# Reshaping a minibinder against a bacterial transcriptional regulator

The target, a putative transcriptional regulator from Alphaproteobacteria: MSDKSPSPTTDLADDLFLVHPEPDDGAPAAPTLSFRRSPVVLVTFAGNRLTRNATRAYQAEFGIGVMDWRMLVMLTRQPGCSVAHAARTTGIDKAAVSRSLAHLESAGLAKAEASGGDERRKSWHLTDAGQQLHAELLPRALERQRGLLKGFSEDEVHQFTGFLQRFLHNIEEAD

The starting design, a 65-residue helical minibinder: SEKIKKLADELYEKYKKQAKDPKELEKAYKLAKKSKFGFFAFLMVMRAQGILSKEEVKEVRKKVS

Backbone model:
């Protein structure tokens, strides 16, 4: 009887993450990623659904899209950041960041200051109104997070957060 | 919706003379009439300019809930 004990570090069996679909006309089917067991797939699926659900929730109550919410958070964390810095930190495409910041500015919630007169070097801040909106939305974001973590113990939340941080670190190292 | 447009008009007419920055308030008011997002942004501008208190914003939000 063969023992498939895992190696002590990185020797994970590929079959943990694969499915083998039935052939369609008798040709052998290529294996592919399991939608149920591949963490890469699950993180992608969760991210897509979180984006859609957050958009729906914030849109209904405040008329705000998830991208605008993300930029409110980003500018609270790092006032004075550029589009490029915000895009790098959040992993969001620069064009989407730029559109969201312009949208917030048009509504009086964010303000850009020219840094040396160069558009690419603009320094972005929340206005006082933008800070107020962030403060109104934050409890709703926390309420939604508590709902998504329903049934988790505190230890499970810590483990989950730690696993996600390690995963994100490995993503960043592979760049 | 029509409720949001009517509320925006009412708030702007009632308070526009108290604006610390009248151009900023007018810009926010115009956007308030175009979308729910614009409306809540307008309330936040009014809050930031000291026109509405936190409690007054709460009361207005109840009317559009």
């Amino acid at each position: 009887m063969s023992d498939k004990s895992p190696s002590p570090t990185t020797d994970l069996a590929d079959d943990l993450f694969l499915v083998h679909p039935e052939p369609d006309d008798g040709a052998p089917a290529a294996p592919t990623l399991s939608f149920r067991r591949s963490p890469v797939v699950l993180v992608t699926f969760a991210g897509n659904r979180l984006t859609r659900n957050a958009t729906r929730a914030y849109q209904a109550e405040f008329g705000i899209g998830v991208m605008d919410w993300r930029m409110l958070v980003m500018l609270t964390r790092q006032p004075g950041c550029s589009v490029a810095h915000a895009a790098r930190t959040t992993g969001i495409d620069k064009a989407a960041v730029s559109r969201s910041l312009a949208h917030l500015e048009s509504a009086g919630l964010a303000k850009a200051e020219a840094s040396g007169g160069d558009e690419r070097r603009k320094s972005w801040h929340l206005t006082d109104a933008g800070q107020q909106l962030h403060a109104e939305l934050l409890p709703r974001a926390l309420e939604r997070q508590r709902g998504l973590l329903k049934g988790f113990s505190e230890d499970e939340v810590h483990q989950f957060t730690g696993f996600l941080q390690r995963f994100l670190h490995n993503i960043e190292e592979a760049d | 919706s029509e409720k949001i447009k009517k509320l925006a008009d009412e708030l702007y007419e009632k308070y526009k003379k108290q604006a610390k920055d009248p151009k900023e308030l007018e810009k926010a008011y115009k956007l308030a009439k175009k979308s729910k997002f614009g409306f809540f942004a307008f309330l936040m501008v009014m809050r930031a300019q000291g026109i509405l208190s936190k409690e007054e914003v709460k009361e207005v939000r109840k009317k559009v809930s």

The target site includes a stretch from Gln59 to Ile64, a patch from His103 to Leu109, and a helical face from Asp128 to Arg140. The binder meets it mainly with helix 3, flanked by helices 2 and 4. All structures and changes in binding described here are computed, not measured. Every substitution is in the binder, and each candidate is compared with the working design, the best so far.

## M44I + V45E

In helix 3, Met44 lies against the target's Ala129, Gln132, Leu133 and Glu136, while Val45 grazes Ala107 and Ala129. Predicted affinity falls sharply, and no reliable pose emerges. A charge beside the alanines or branching at position 44 could be responsible.

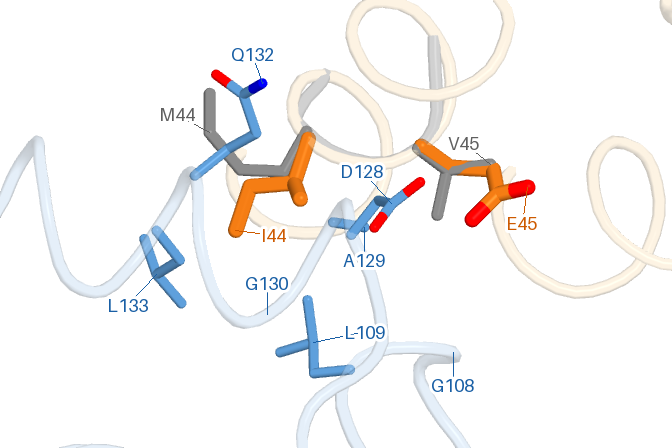
M44I + V45E overlaid on the earlier pose near target Leu109, Ala129 and Leu133, with old side chains gray, new ones orange and target residues blue. Dashes in these pictures mark polar contacts in a single prediction; the description keeps to bonds found in a majority of the models.

## A41G + R61V

Ala41 in helix 3 touches the target's Leu109. Arg61 in helix 4 forms salt bridges with target Glu61 and Glu136, rests on Phe62 and lies near the like charge of Arg140. With both substitutions, modelled binding weakens. The pose is uncertain, and the loss of a methyl group cannot be separated from the loss of the salt bridges.

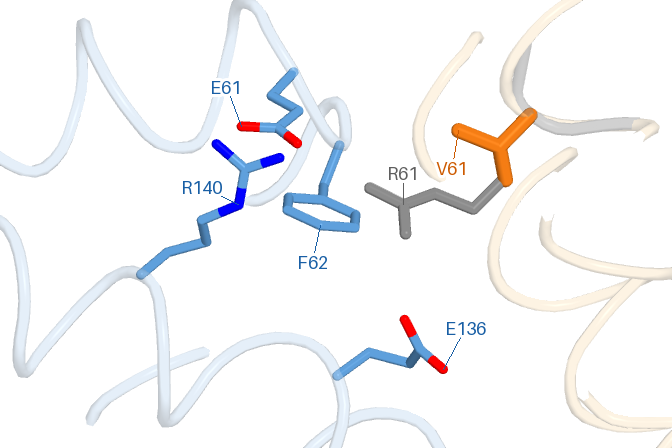
R61V overlaid on the earlier pose, with target Glu61, Phe62, Glu136 and Arg140.

## K36R + M44F

Lys36 in helix 3 hydrogen-bonds to the backbone of target Ala60 and contacts Phe62 and Gly63; Met44 covers the face around Leu133. The pair appears neutral in the prediction. Arg36 keeps the hydrogen bond, though not the Phe62 contact, and Phe44 meets the same partners as methionine. Each probably preserves enough of the original chemistry.

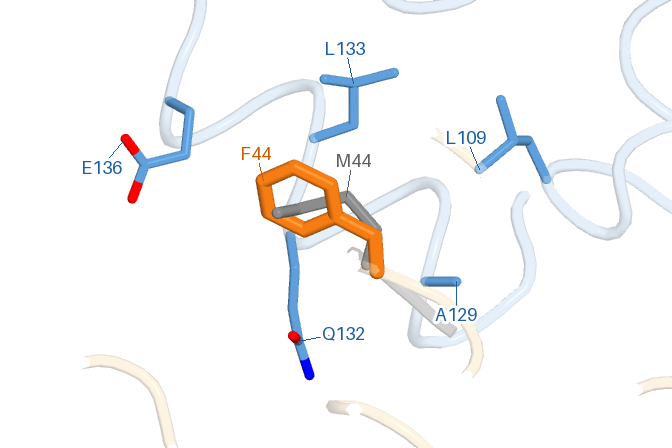
M44F with target Ala129, Gln132, Leu133 and Glu136.

## F40Y + A41T

Phe40 in helix 3 rests on the target's Phe62, and Ala41 on Leu109. Computed affinity drops steeply, with no dependable placement of the binder. Both substitutions add bulk and a hydroxyl group at nonpolar contacts, so either may fit poorly.

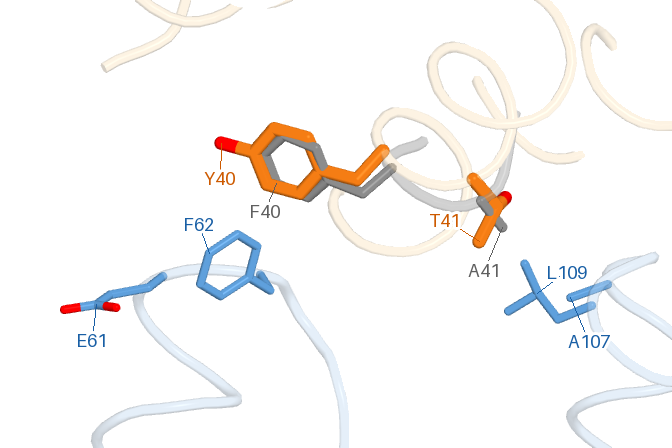
F40Y + A41T with target Glu61, Phe62, Ala107 and Leu109.

## S65N

Ser65, at the binder's C terminus, has no lasting contact with the target. When asparagine is introduced, predicted binding is essentially unchanged. It only brushes target Glu61, probably too lightly to matter.

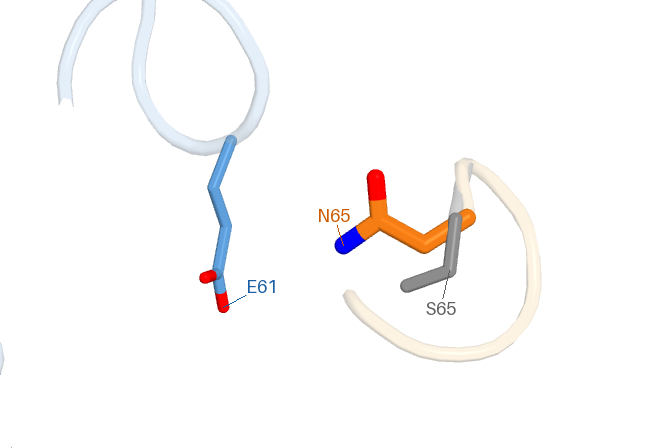
S65N with target Glu61.

## A41L

Here the alanine facing target Leu109 changes alone. The substitution is predicted to compromise binding severely, and the model finds no convincing pose. Leucine is nonpolar too, so the likely difficulty is size: helix 3 seems to sit too close to the target to admit it.

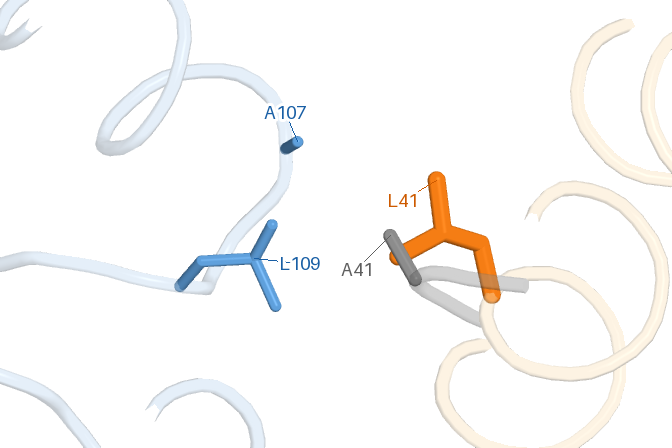
A41L with target Ala107 and Leu109.

## K27L

Lys27 in helix 2 lies against the target's Ser106. For the leucine variant, expected affinity falls. Without a trustworthy pose the cause is unclear, although a flexible, charged side chain may suit this polar edge better.

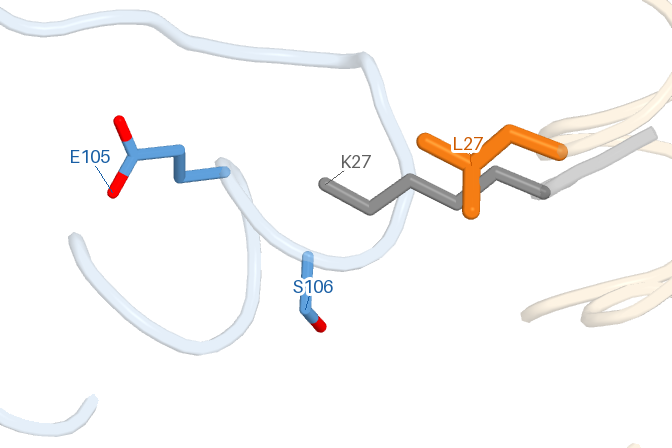
K27L with target Glu105 and Ser106.

## K36F + R61N

Lys36 bonds to the backbone of target Ala60, and Arg61 pairs with target Glu61 and Glu136. Replacing both greatly weakens modelled binding and leaves the pose unresolved. Phenylalanine has no side-chain hydrogen-bond donor and asparagine has no charge, so either loss could contribute.

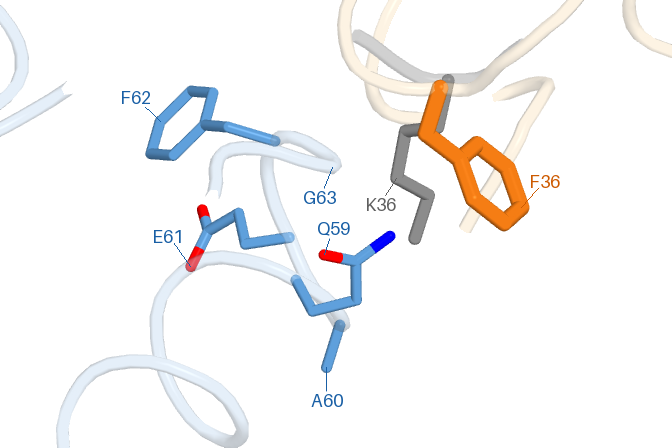
K36F with target Gln59 through Gly63.

## K36F + V45D

This candidate replaces the lysine bonded to target Ala60 and the valine bordering target Ala107 and Ala129. The prediction shows a heavy loss of binding, with no well-defined complex. The missing donor and a carboxylate against a nonpolar surface are both plausible causes. None of the candidates so far displaces the starting design.

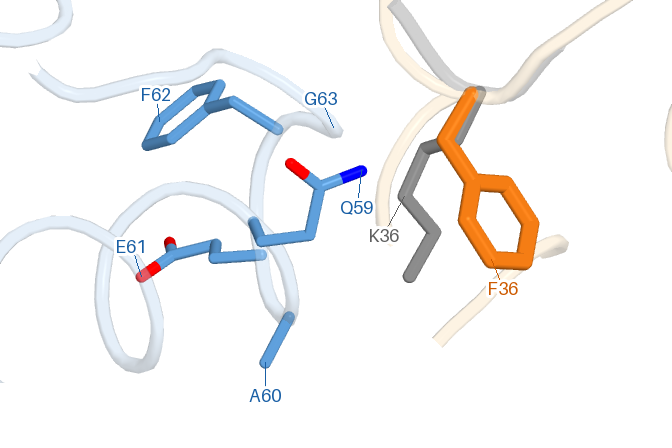
K36F overlaid on the earlier pose, with target Gln59 through Gly63.

## V45I

Val45 makes only glancing contact with the target's Ala107 and Ala129. With isoleucine, predicted affinity rises. Ile45 packs properly against Ala129, and the binder's Phe37 now reaches target Leu104. The extra carbon probably fills a small gap while keeping the contact nonpolar. V45I enters the working design.

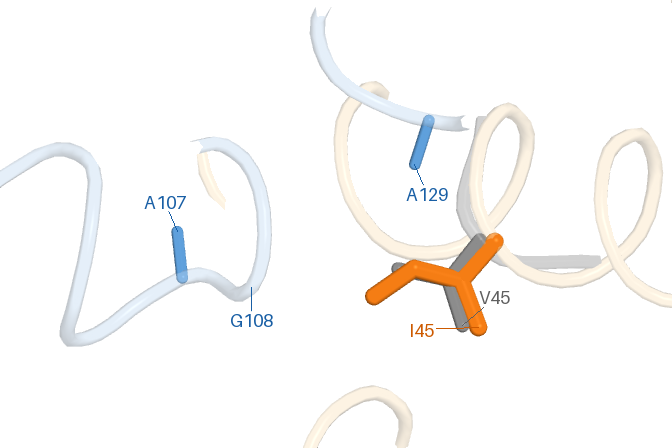
V45I with target Ala107, Gly108 and Ala129.

## Y29F + S65N

Neither Tyr29 in helix 2 nor the terminal Ser65 touches the target consistently. When both are replaced, computed binding stays about the same. Phe29 remains out of contact, Asn65 skims target Glu61, and the binder's Leu31 picks up a contact with target Ala107. These peripheral changes seem to count for little and are not kept.

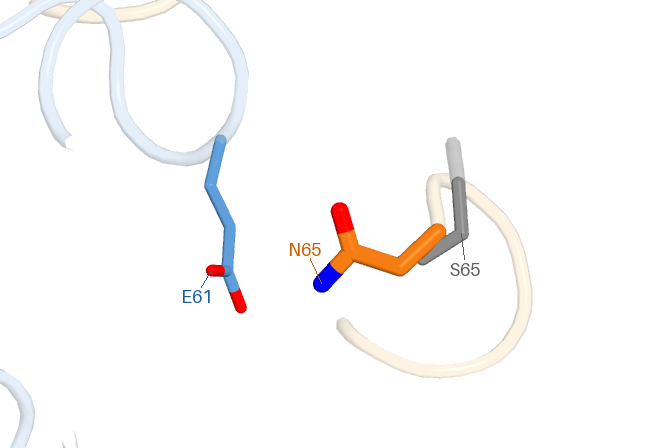
S65N with target Glu61.

## F37M + R61Y

Phe37 in helix 3 nestles among the target's Ile64, His103, Leu104, Ala107 and Leu109. In the working design, Arg61 contacts target Phe62 and forms a salt bridge with Glu136. The pair appears to compromise modelled binding badly.

Met37 keeps the same partners, while Tyr61 retains Phe62 but loses the salt bridge. The binder's Met44 and Ala48 also lose touch with target Glu136 and Ala129, respectively. Poorer filling by methionine, the missing charge, or both may be responsible.

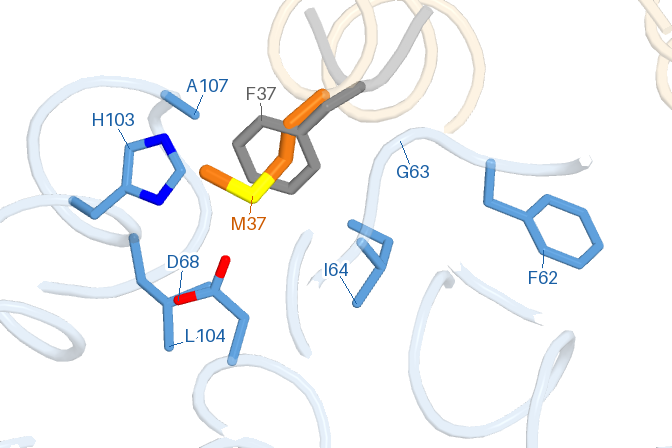
F37M with target Ile64, His103, Leu104 and Ala107.

## I45E

Ile45 sits against the target's Ala129. For the glutamate variant, predicted affinity plunges, and no credible pose remains. A carboxylate here would probably shed water without gaining a partner. This isolated substitution suggests that the acids at position 45 could account for the losses in the earlier pairs that contained them.

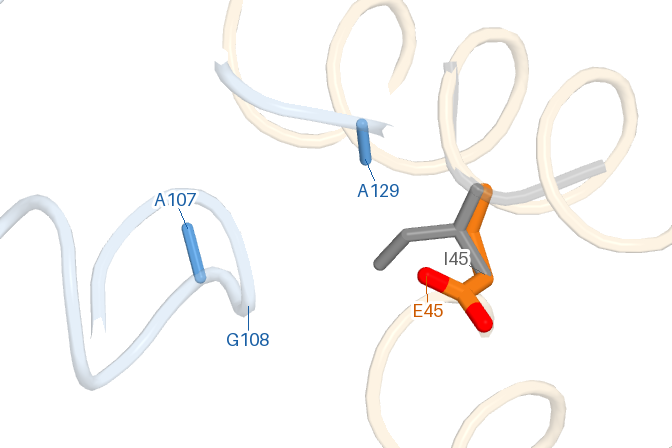
I45E overlaid on the earlier pose, with target Ala107, Gly108 and Ala129.

## E13K + G38Y

Glu13 in helix 1 and Gly38 in helix 3 both lack stable contacts with the target. When the two substitutions are introduced, predicted binding improves greatly.

Tyr38 hydrogen-bonds to target Ser106 and packs against Ser106 and Ala107, whereas Lys13 stays off the interface. Tyrosine also favors a helix more than glycine does. The contacts point to Tyr38, but neither substitution is tested alone, and the charge reversal may contribute. Both join V45I in the working design.

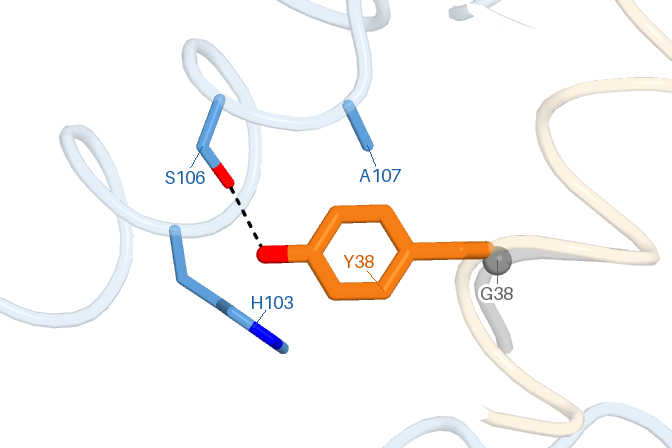
G38Y with target His103, Ser106 and Ala107.

## L31F + R47W

Leu31 in helix 2 now just grazes the target's Ser106, and Arg47 in helix 3 lies along Gln132 and hydrogen-bonds to it. The pair is predicted to impair binding severely. Phe31 remains a marginal contact, while Trp47 covers target Asp128 and Gln132 without the hydrogen bond. This polar surface may prefer arginine, although Phe31 could also disturb the binder's own packing.

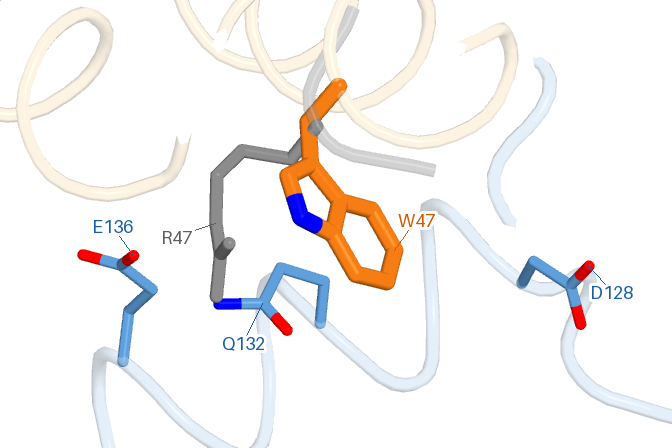
R47W with target Asp128, Gln132 and Glu136.

## F40L

Phe40 contacts the target's Glu61 and Phe62 in the working design. For the leucine variant, computed affinity stays level. Leu40 keeps Phe62 and trades Glu61 for Leu133. The binder's Phe37 loses target Gly63, and its Arg61 is no longer close to target Arg140. Nonpolar packing apparently suffices at position 40 without a ring, but the working design keeps phenylalanine.

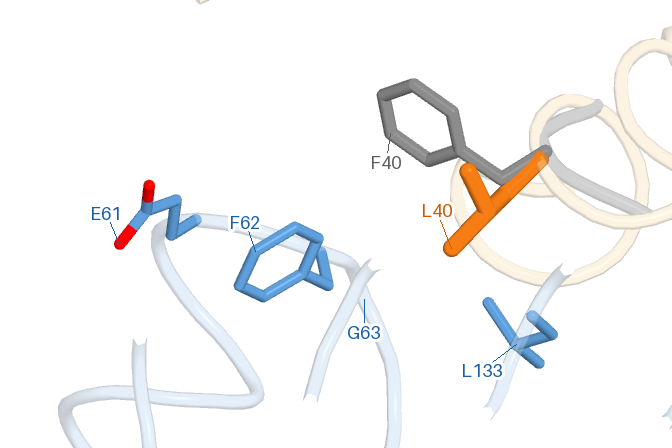
F40L with target Glu61, Phe62, Gly63 and Leu133.

## F37L

Phe37 spans the target's Gly63, Ile64, His103, Leu104, Ala107 and Leu109. With leucine in its place, modelled binding is much weaker. Leu37 no longer reaches Leu104, Ala107 or Leu109, and the binder's Ala48 loses target Ala129. The broad ring seems to fill this pocket in a way that aliphatic chains do not, consistent with the earlier methionine candidate.

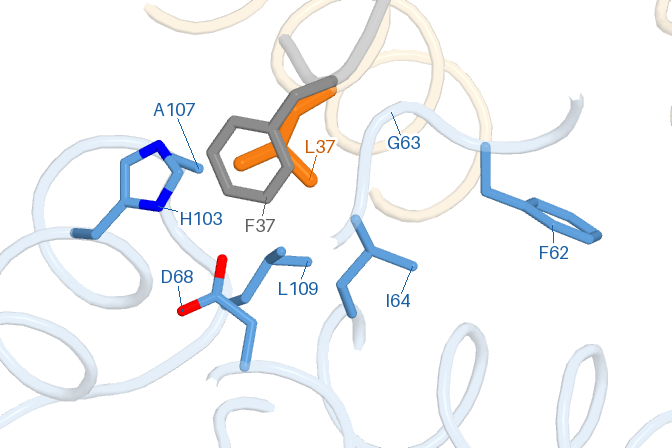
F37L with target Ile64, His103, Ala107 and Leu109.

## S65N

Ser65 still makes no persistent contact with the target. In this background, asparagine appears neutral in the prediction. It now rests on target Glu61 and hydrogen-bonds to its backbone, but a bond from a mobile chain end may barely repay the cost of ordering it. Serine stays.

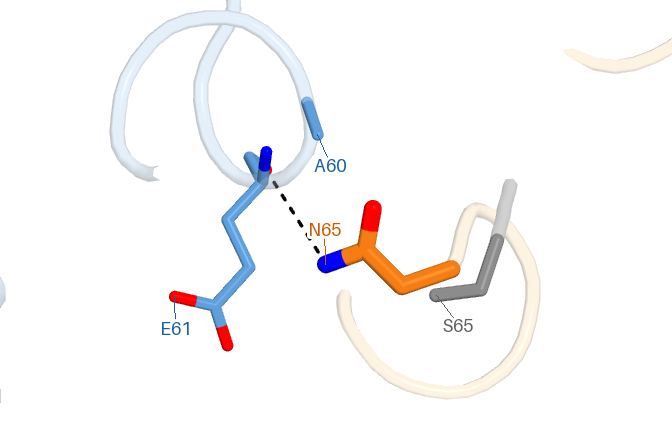
S65N with target Ala60 and Glu61.

## The resulting design

The best design carries E13K + G38Y + V45I. It is predicted to bind far better than the starting design, and its interface is modelled with confidence.

Its sequence: SEKIKKLADELYKKYKKQAKDPKELEKAYKLAKKSKFYFFAFLMIMRAQGILSKEEVKEVRKKVS

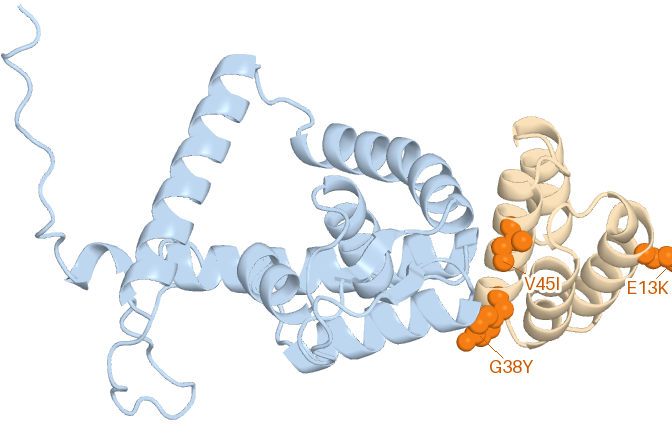
The final complex, with the target pale blue, the binder pale orange and the side chains that differ from the start as orange spheres.

## What the target asks of a binder

The predictions favor a closely fitted nonpolar face on the binder's helix 3. They call for phenylalanine at 37 in the pocket around target Ile64 and Leu109, a small alanine at 41, and isoleucine at 45 against target Ala129. Position 40 accepts phenylalanine or leucine, and position 44 appears to accept methionine or phenylalanine. Tyrosine at 38, introduced together with Lys13, extends this face to target Ser106 and Ala107.

Around the rim, the predictions favor keeping Lys27 and, on the less direct evidence of paired substitutions, lysine or arginine at 36 for the target's Ala60 backbone, Arg47 for target Gln132, and Arg61 beside target Phe62. The salt bridges of Arg61 are absent from the final model, so their importance is uncertain. The clearest things to avoid are an acid at 45, bulk at 41 and the loss of the ring at 37.